Biochemist: The target is UPF0250 protein RI539_04200 from Spiribacter sp.: MDQLNAHESGLTFPCDYPVKAMGRDNGELAETVWAIVTRHAPETPAHQLRTNQSSQGRYLSVTVTISAQSRDQLDAIYADLQSHQAVLATL

The starting binder is a nanobody, numbered sequentially along its chain: EVQLVESGGGLVQPGGSLRLSCAASGGTSDYVRAGWFRQAPGKEREFVAAIMILSGDTAYADSVKGRFTISADNSKNTAYLQMNSLKPEDTAVYYCAKREQGSPPDWGQGTLVTVSS

Modelled complex:
Amino acid sequence: MDQLNAHESGLTFPCDYPVKAMGRDNGELAETVWAIVTRHAPETPAHQLRTNQSSQGRYLSVTVTISAQSRDQLDAIYADLQSHQAVLATL
Amino acid sequence: EVQLVESGGGLVQPGGSLRLSCAASGGTSDYVRAGWFRQAPGKEREFVAAIMILSGDTAYADSVKGRFTISADNSKNTAYLQMNSLKPEDTAVYYCAKREQGSPPDWGQGTLVTVSS
Repeated sequence: MDQLNAHESGLTFPCDYPVKAMGRDNGELAETVWAIVTRHAPETPAHQLRTNQSSQGRYLSVTVTISAQSRDQLDAIYADLQSHQAVLATL
Repeated sequence: EVQLVESGGGLVQPGGSLRLSCAASGGTSDYVRAGWFRQAPGKEREFVAAIMILSGDTAYADSVKGRFTISADNSKNTAYLQMNSLKPEDTAVYYCAKREQGSPPDWGQGTLVTVSS
């Protein structure tokens, strides 16, 4: 088991899935995460993008809730997120 | 070198509570994510909960939402799983996992939780 992601267990599709990524707040992280996620889930409404800063302001968590259609879709999203240097962790 | 040790498992009646701990020892690590998985006899290992240590964001399996809470104490290199309103279907070996950026996760050896009347 090489990943600590919720999408690696017991999901029934389609389902609403909150894709989460964290990184340093570089001013572009939310746009980067949005672009990656919507490449695979293009009908996701813009209001599903939410951000949360750590209490010290050094890190940003970006959540994009999608209607996930398959495990393959989620796997592709997470592979792209995890390959990006700006993304420190995913959920 | 770095060792993850789970503790807090045991036998508990339905409706009861347990708190699992996962401590890292044997060195320093810059973990960014911690999580709990469980495996019941004859079943595949399943995700339970995870936390992004630096931001505090969490994720939970649907079967445990509202009953389980994951937390982390970075000063002690320890992650916790508070399990409330336990049910017989929560019976499993619970495994802690933690990871650094860009590395495979480290795993503990597991702690048994039995929920039985």

Where do they meet?

Structural biologist: The binder's CDR2 lies across target strands carrying K20, M22, Y59 and L91, while CDR1, CDR3 and framework residues surround L4 in the target's N-terminal loop. Every structure and binding effect here is computed, not measured. Each trial modifies the incumbent, the best design so far, and only an improvement replaces it.

Biochemist: True or false: L54→I binds less tightly than the starting design.

Structural biologist: True, by prediction. L54 in CDR2 rests against the target's M22 and Y59, and the variant has no reliable placement. The contacts don't explain why so conservative a swap matters.

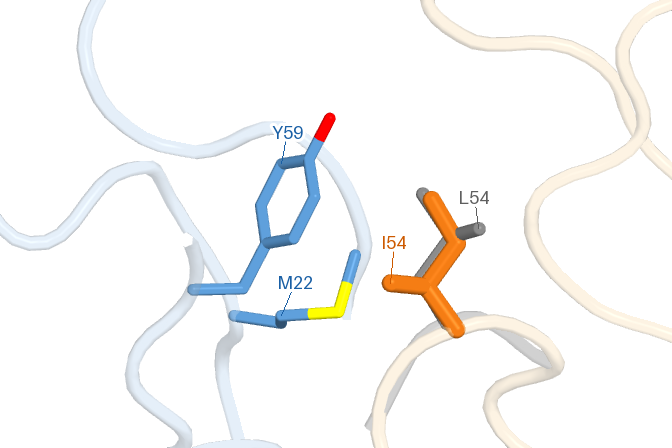
L54→I near target M22 and Y59, with the old side chain gray, the new one orange and target residues blue. The close-ups each come from a single predicted structure, whose polar contacts are dashed; the description keeps to bonds found in a majority of the models.

Biochemist: Does A50→L + R99→Q + Q101→T weaken the interaction?

Structural biologist: Yes, in the model. A50 in CDR2 grazes target L4 and L91; in CDR3, R99 hydrogen-bonds to target Q3 and Q101 leans on L88. The variant's position is uncertain, and no single swap can be blamed.

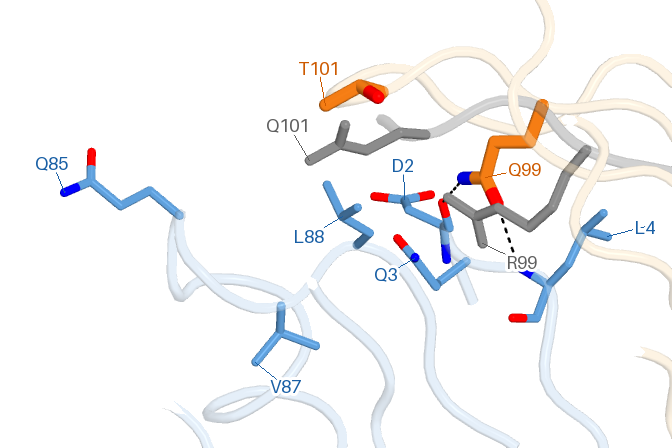
R99→Q + Q101→T near target Q3, L4 and L88.

Biochemist: Does P105→W lose or gain affinity?

Structural biologist: It loses a great deal of predicted affinity. P105 in CDR3 helps enclose target L4. No convincing complex emerges; tryptophan may be too bulky there.

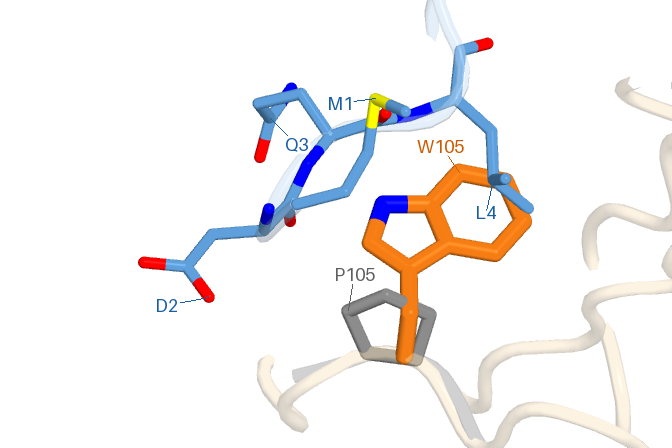
P105→W, overlaid on the incumbent's pose, near target D2 and L4.

Biochemist: What happens to binding with M52→R?

Structural biologist: It is predicted to deteriorate, with no dependable pose. M52 in CDR2 nestles among target K20 to M22 and A89 to L91. Arginine would probably bury a charge in that largely nonpolar patch, beside a lysine.

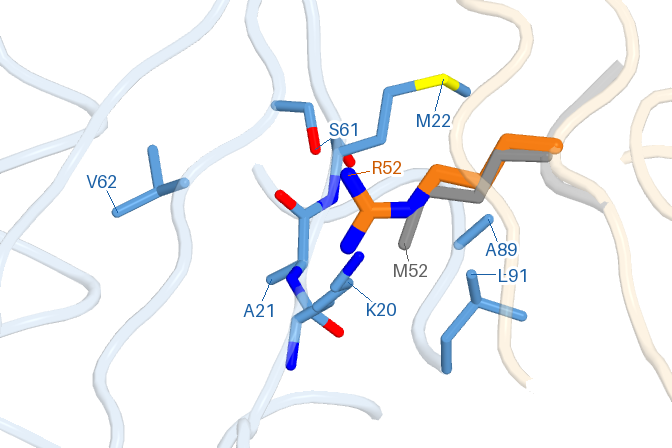
M52→R, overlaid on the incumbent's pose, near target K20, M22 and L91.

Biochemist: True or false: R33→Y binds less tightly than the incumbent.

Structural biologist: True, far less tightly in the prediction. R33 in CDR1 hydrogen-bonds to target N5 and the backbones of L4 and T90, bridging loop and strand. The variant finds no clear placement; a rigid, neutral ring presumably cannot make that bridge.

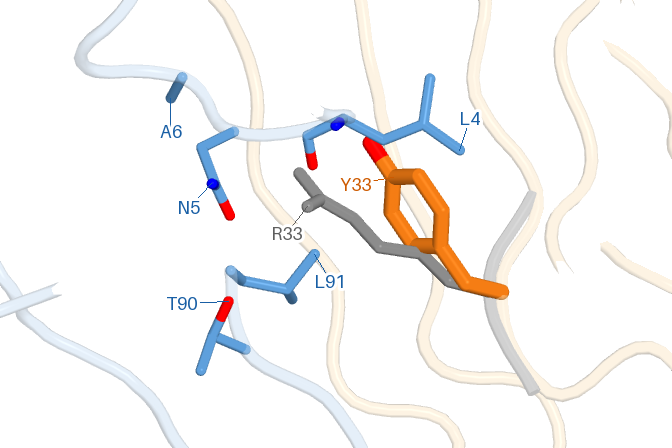
R33→Y, overlaid on the incumbent's pose, near target L4, N5 and T90.

Biochemist: Does R33→N + S55→H + D57→F weaken the interaction?

Structural biologist: Yes, computed binding weakens and the pose is unresolved. In CDR2, S55 touches target M22, and D57 hydrogen-bonds to N52 and S61. Phenylalanine cannot make those bonds, and asparagine may be too short for R33's job, but the effects are inseparable.

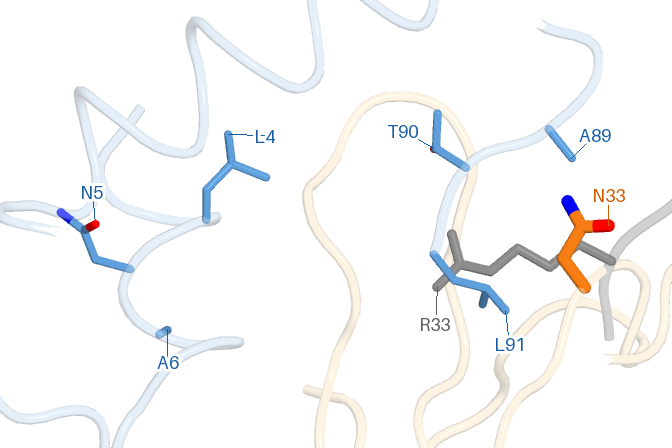
R33→N near target L4, N5 and T90.

Biochemist: Does S55→G + D57→P + R99→F lose or gain affinity?

Structural biologist: Predicted affinity falls sharply, leaving no trustworthy pose. The side chains bonding to target N52, S61 and Q3 are gone, and glycine and proline could also reshape CDR2.

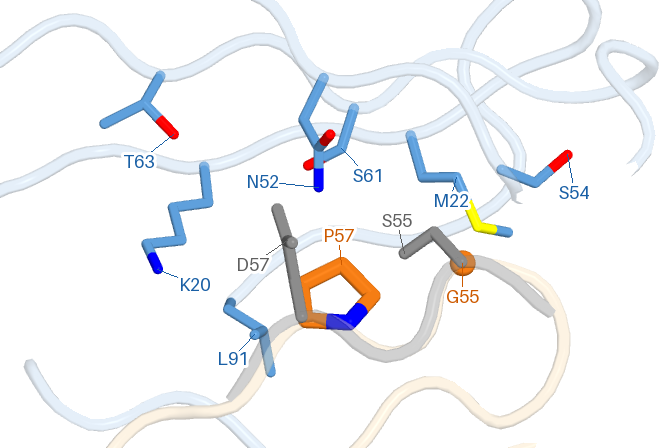
S55→G + D57→P, overlaid on the incumbent's pose, near target M22, N52 and S61.

Biochemist: What happens with R33→N + M52→R + P105→A?

Structural biologist: Modelled binding deteriorates, again without a settled pose. This alters the bridge, the nonpolar patch and the enclosure of target L4 together, and M52→R is already unfavorable alone.

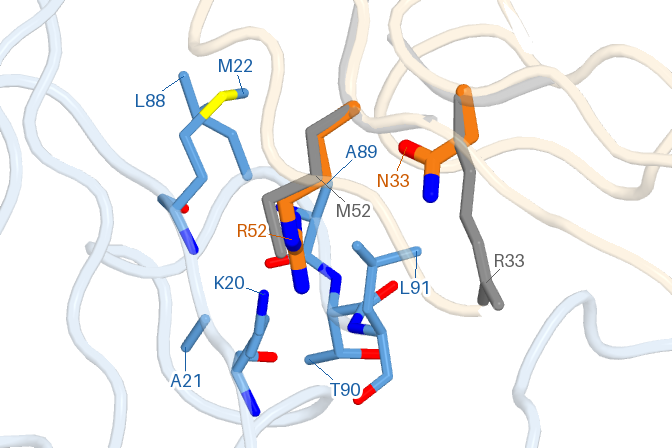
R33→N + M52→R, overlaid on the incumbent's pose, near target M22, T90 and L91.

Biochemist: True or false: R33→K binds less tightly than the incumbent.

Structural biologist: False; it is predicted to bind more tightly and becomes the incumbent. Lysine keeps the bonds to target L4, N5 and T90 and adds one to Q3's backbone, while the binder's F47 now reaches N5. A slimmer, flexible cation seems to fit better among those backbone carbonyls.

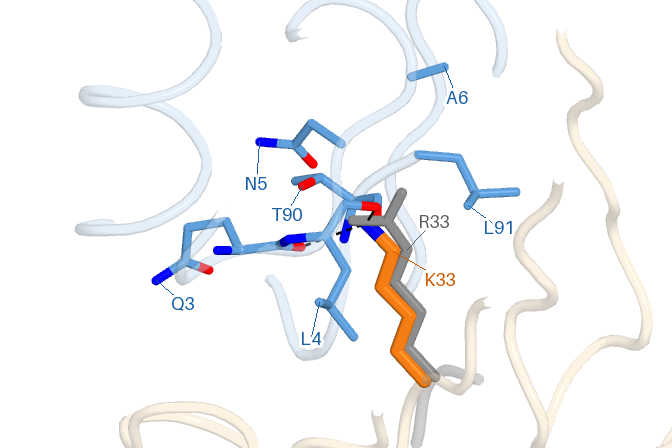
R33→K near target Q3, L4, N5 and T90.

Biochemist: Does P105→M weaken the interaction?

Structural biologist: Yes, according to the prediction. Proline touches target D2 and L4, methionine only L4. The binder's K33 gains a salt bridge to D2 but loses its bond to Q3, and R99 stops packing against Q3 and L4. Proline's compact ring may keep this region in register.

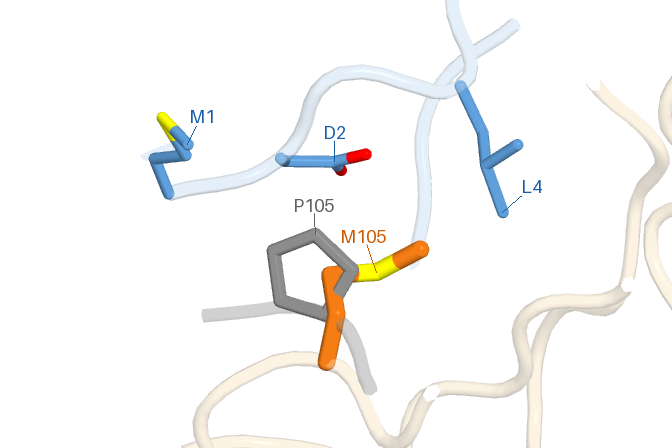
P105→M near target M1, D2 and L4.

Biochemist: Does T58→F lose or gain affinity?

Structural biologist: Neither, as modelled, so T58 stays. This CDR2 residue loses a backbone hydrogen bond to target K20, and the ring merely brushes K20 and L91. A new salt bridge from the binder's D57 to K20 may compensate.

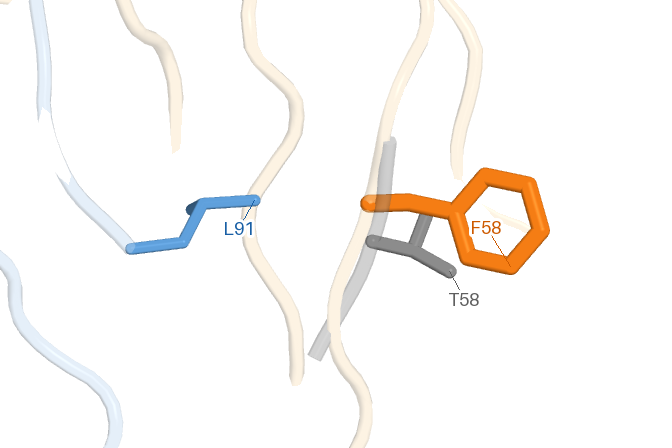
T58→F near target L91.

Biochemist: What happens with V32→L + A50→E + L54→R?

Structural biologist: Predicted binding deteriorates badly, and no credible pose remains. V32 in CDR1 sits against target A89, A50 faces L4 and L91, and L54 covers M22 and Y59. Two charges on nonpolar surfaces are plausible culprits, though neither is isolated.

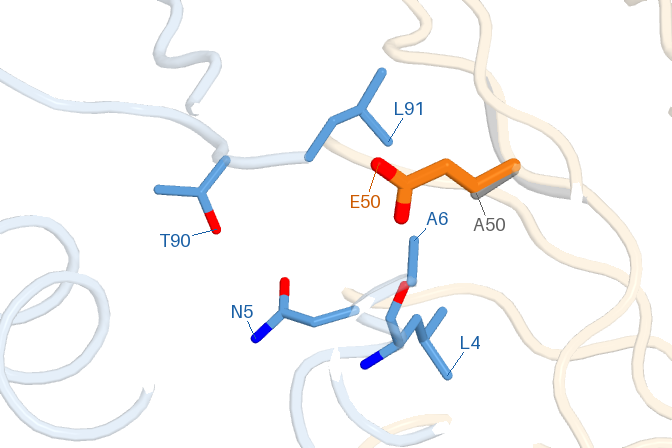
A50→E, overlaid on the incumbent's pose, near target L4 and L91.

Biochemist: True or false: S55→L + R99→Q + G102→R binds less tightly than the incumbent.

Structural biologist: False; computed binding tightens, and all three carry forward. Where serine touches only target M22, leucine also spreads over Q53, S54 and Y59 to S61. Q99 keeps a bond to Q3 and adds one to D2's backbone. In CDR3, glycine has no lasting contact, whereas R102 hydrogen-bonds to the backbones of target Q82, H84 and V87, where a helix gives way to a loop. The binder's D57 also pairs with K20. Both broader burial and new bonds could contribute.

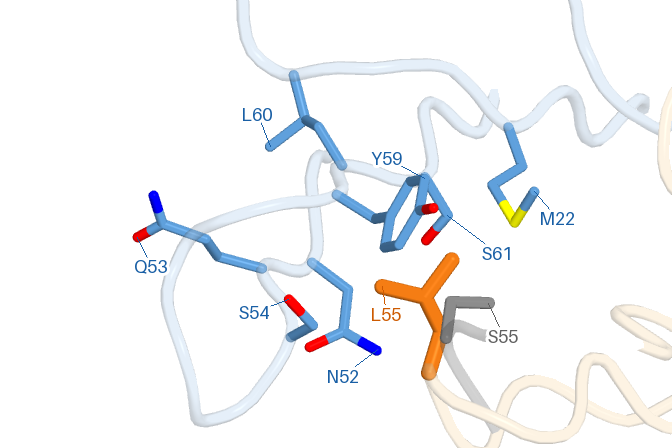
S55→L near target M22, Q53, Y59 and S61.

Biochemist: Does A50→L + Q101→T + S103→K weaken the interaction?

Structural biologist: No, it tightens in the model, making this the incumbent. L50 fills space that alanine leaves beside target L4, N5, A6 and L91. T101 still leans on L88 and now bonds to its backbone. K103 in CDR3, like serine, only skims the target's N-terminus, so the other two look likelier contributors. Both appear in an earlier losing combination, so context evidently matters.

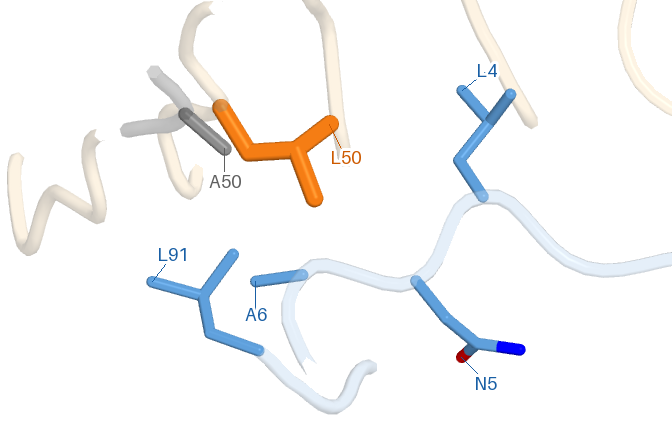
A50→L near target L4, N5, A6 and L91.

Biochemist: Does P104→K lose or gain affinity?

Structural biologist: Neither is predicted, and P104 stays. This CDR3 proline touches target M1, while lysine just grazes D2 without forming a salt bridge. The contact at the chain's tip seems to matter little.

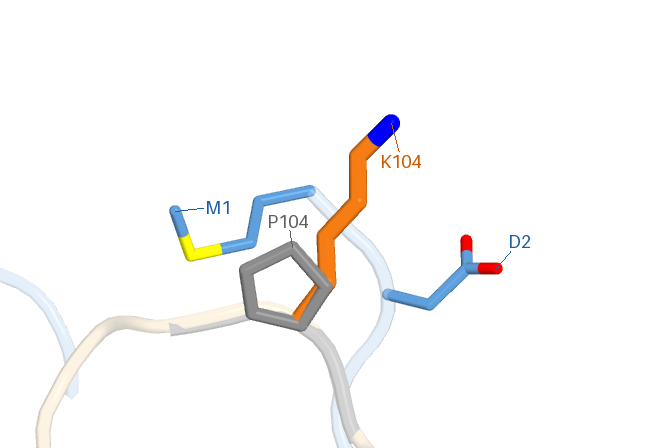
P104→K near target M1 and D2.

Biochemist: What happens with L55→S + K103→P + P105→A?

Structural biologist: Expected binding deteriorates greatly. Serine shrinks leucine's broad footprint back to target M22, A105 loses D2, and P103 remains peripheral. The binder also loses D57's salt bridge to K20 and Q99's bond to D2. That fits an important role for L55 without proving it.

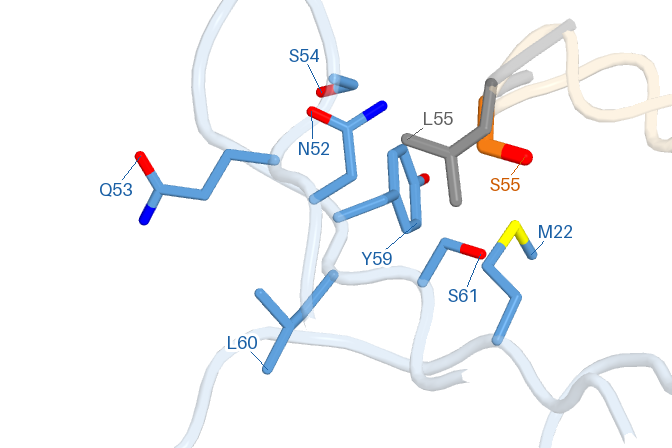
L55→S near target M22, Q53, Y59 and S61.

Biochemist: True or false: L50→N + M52→S + R102→D binds less tightly than the incumbent.

Structural biologist: True, and the predicted loss is large. N50 bonds to target L4's backbone but keeps packing only against L91, and S52 retains only M22. D102 cannot donate arginine's bonds to the H84 and V87 backbones. Lost burial and lost bonds probably both count.

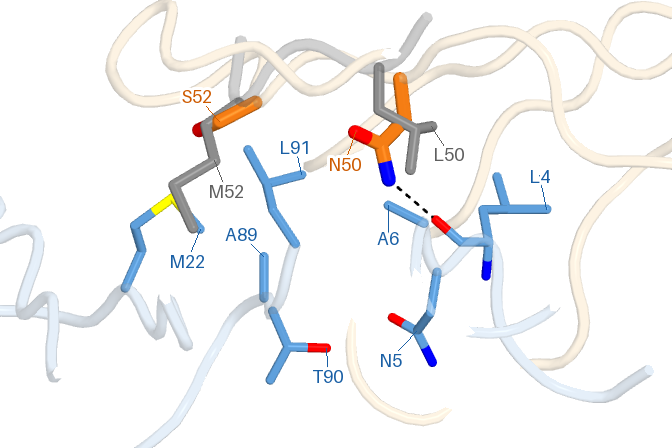
L50→N + M52→S near target L4, M22 and L91.

Biochemist: Does L54→I weaken the interaction on this incumbent?

Structural biologist: No, modelled binding is essentially unaffected, and L54 stays. Isoleucine covers target M22 and Y59 as leucine does, with small contact losses nearby. Perhaps the broader interface absorbs a change that the starting design cannot.

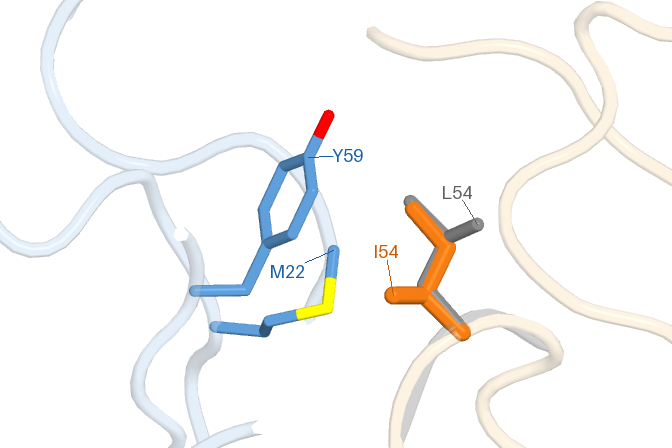
L54→I near target M22 and Y59.

Biochemist: Does L50→F + L55→M + R102→L lose or gain affinity?

Structural biologist: It loses heavily in the prediction. F50 reaches the same target residues as leucine, M55 drops Q53 and L60, and L102 forfeits the H84 and V87 bonds, barely reaching Q82 and S83. Losing arginine is a likely cost, but it never goes alone.

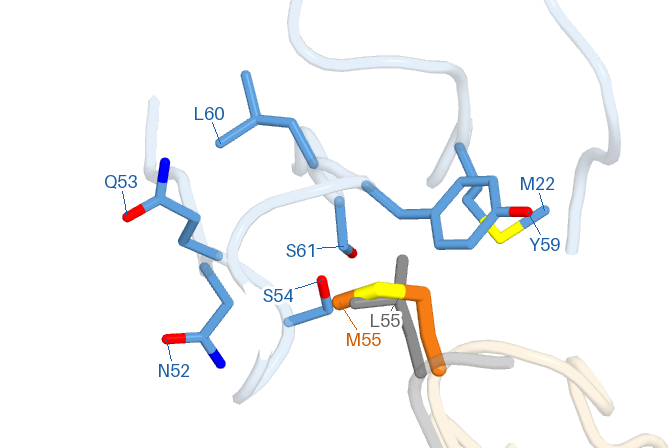
L55→M near target M22, Q53, Y59 and L60.

Biochemist: Which design comes out best overall?

Structural biologist: The one carrying R33→K + A50→L + S55→L + R99→Q + Q101→T + G102→R + S103→K, with a confidently modelled interface and far better predicted binding than the start: EVQLVESGGGLVQPGGSLRLSCAASGGTSDYVKAGWFRQAPGKEREFVALIMILLGDTAYADSVKGRFTISADNSKNTAYLQMNSLKPEDTAVYYCAKQETRKPPDWGQGTLVTVSS

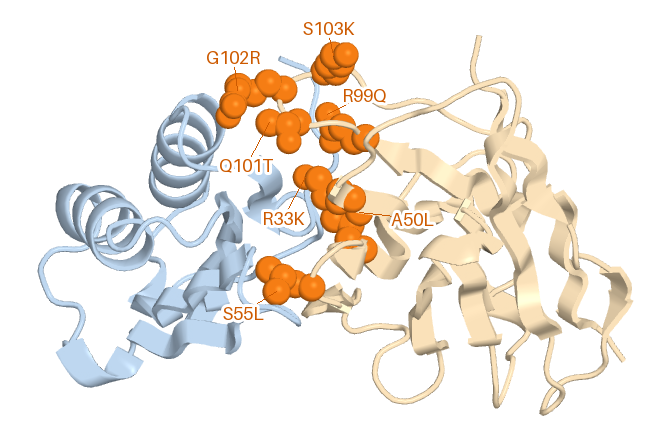
The final complex, with the target pale blue, the binder pale orange and side chains that differ from the start as orange spheres.

Biochemist: So what does this target want from a binder?

Structural biologist: The predictions favor nonpolar cover on its strands: methionine at binder position 52 against K20, M22 and L91, leucine at 55 across M22 and Y59, and leucine at 54. Target L4 is best enclosed by the binder's L50, P105, F37 and W107.

They also favor hydrogen bonds to the target's backbone, from the binder's K33 to L4 and T90, Q99 to D2 and L4, T101 to L88, and R102 to H84 and V87. The binder's D57 complements target K20. Support is most direct for positions 33, 52 and 105; most other preferences rest on combined swaps, while 58 and 104 look tolerant.

The predictions argue against tyrosine at 33, arginine at 52 and larger side chains at 105. Less certainly, they disfavor charged or small polar residues on the nonpolar patch, and giving up the aspartate at 57 or the arginine at 102.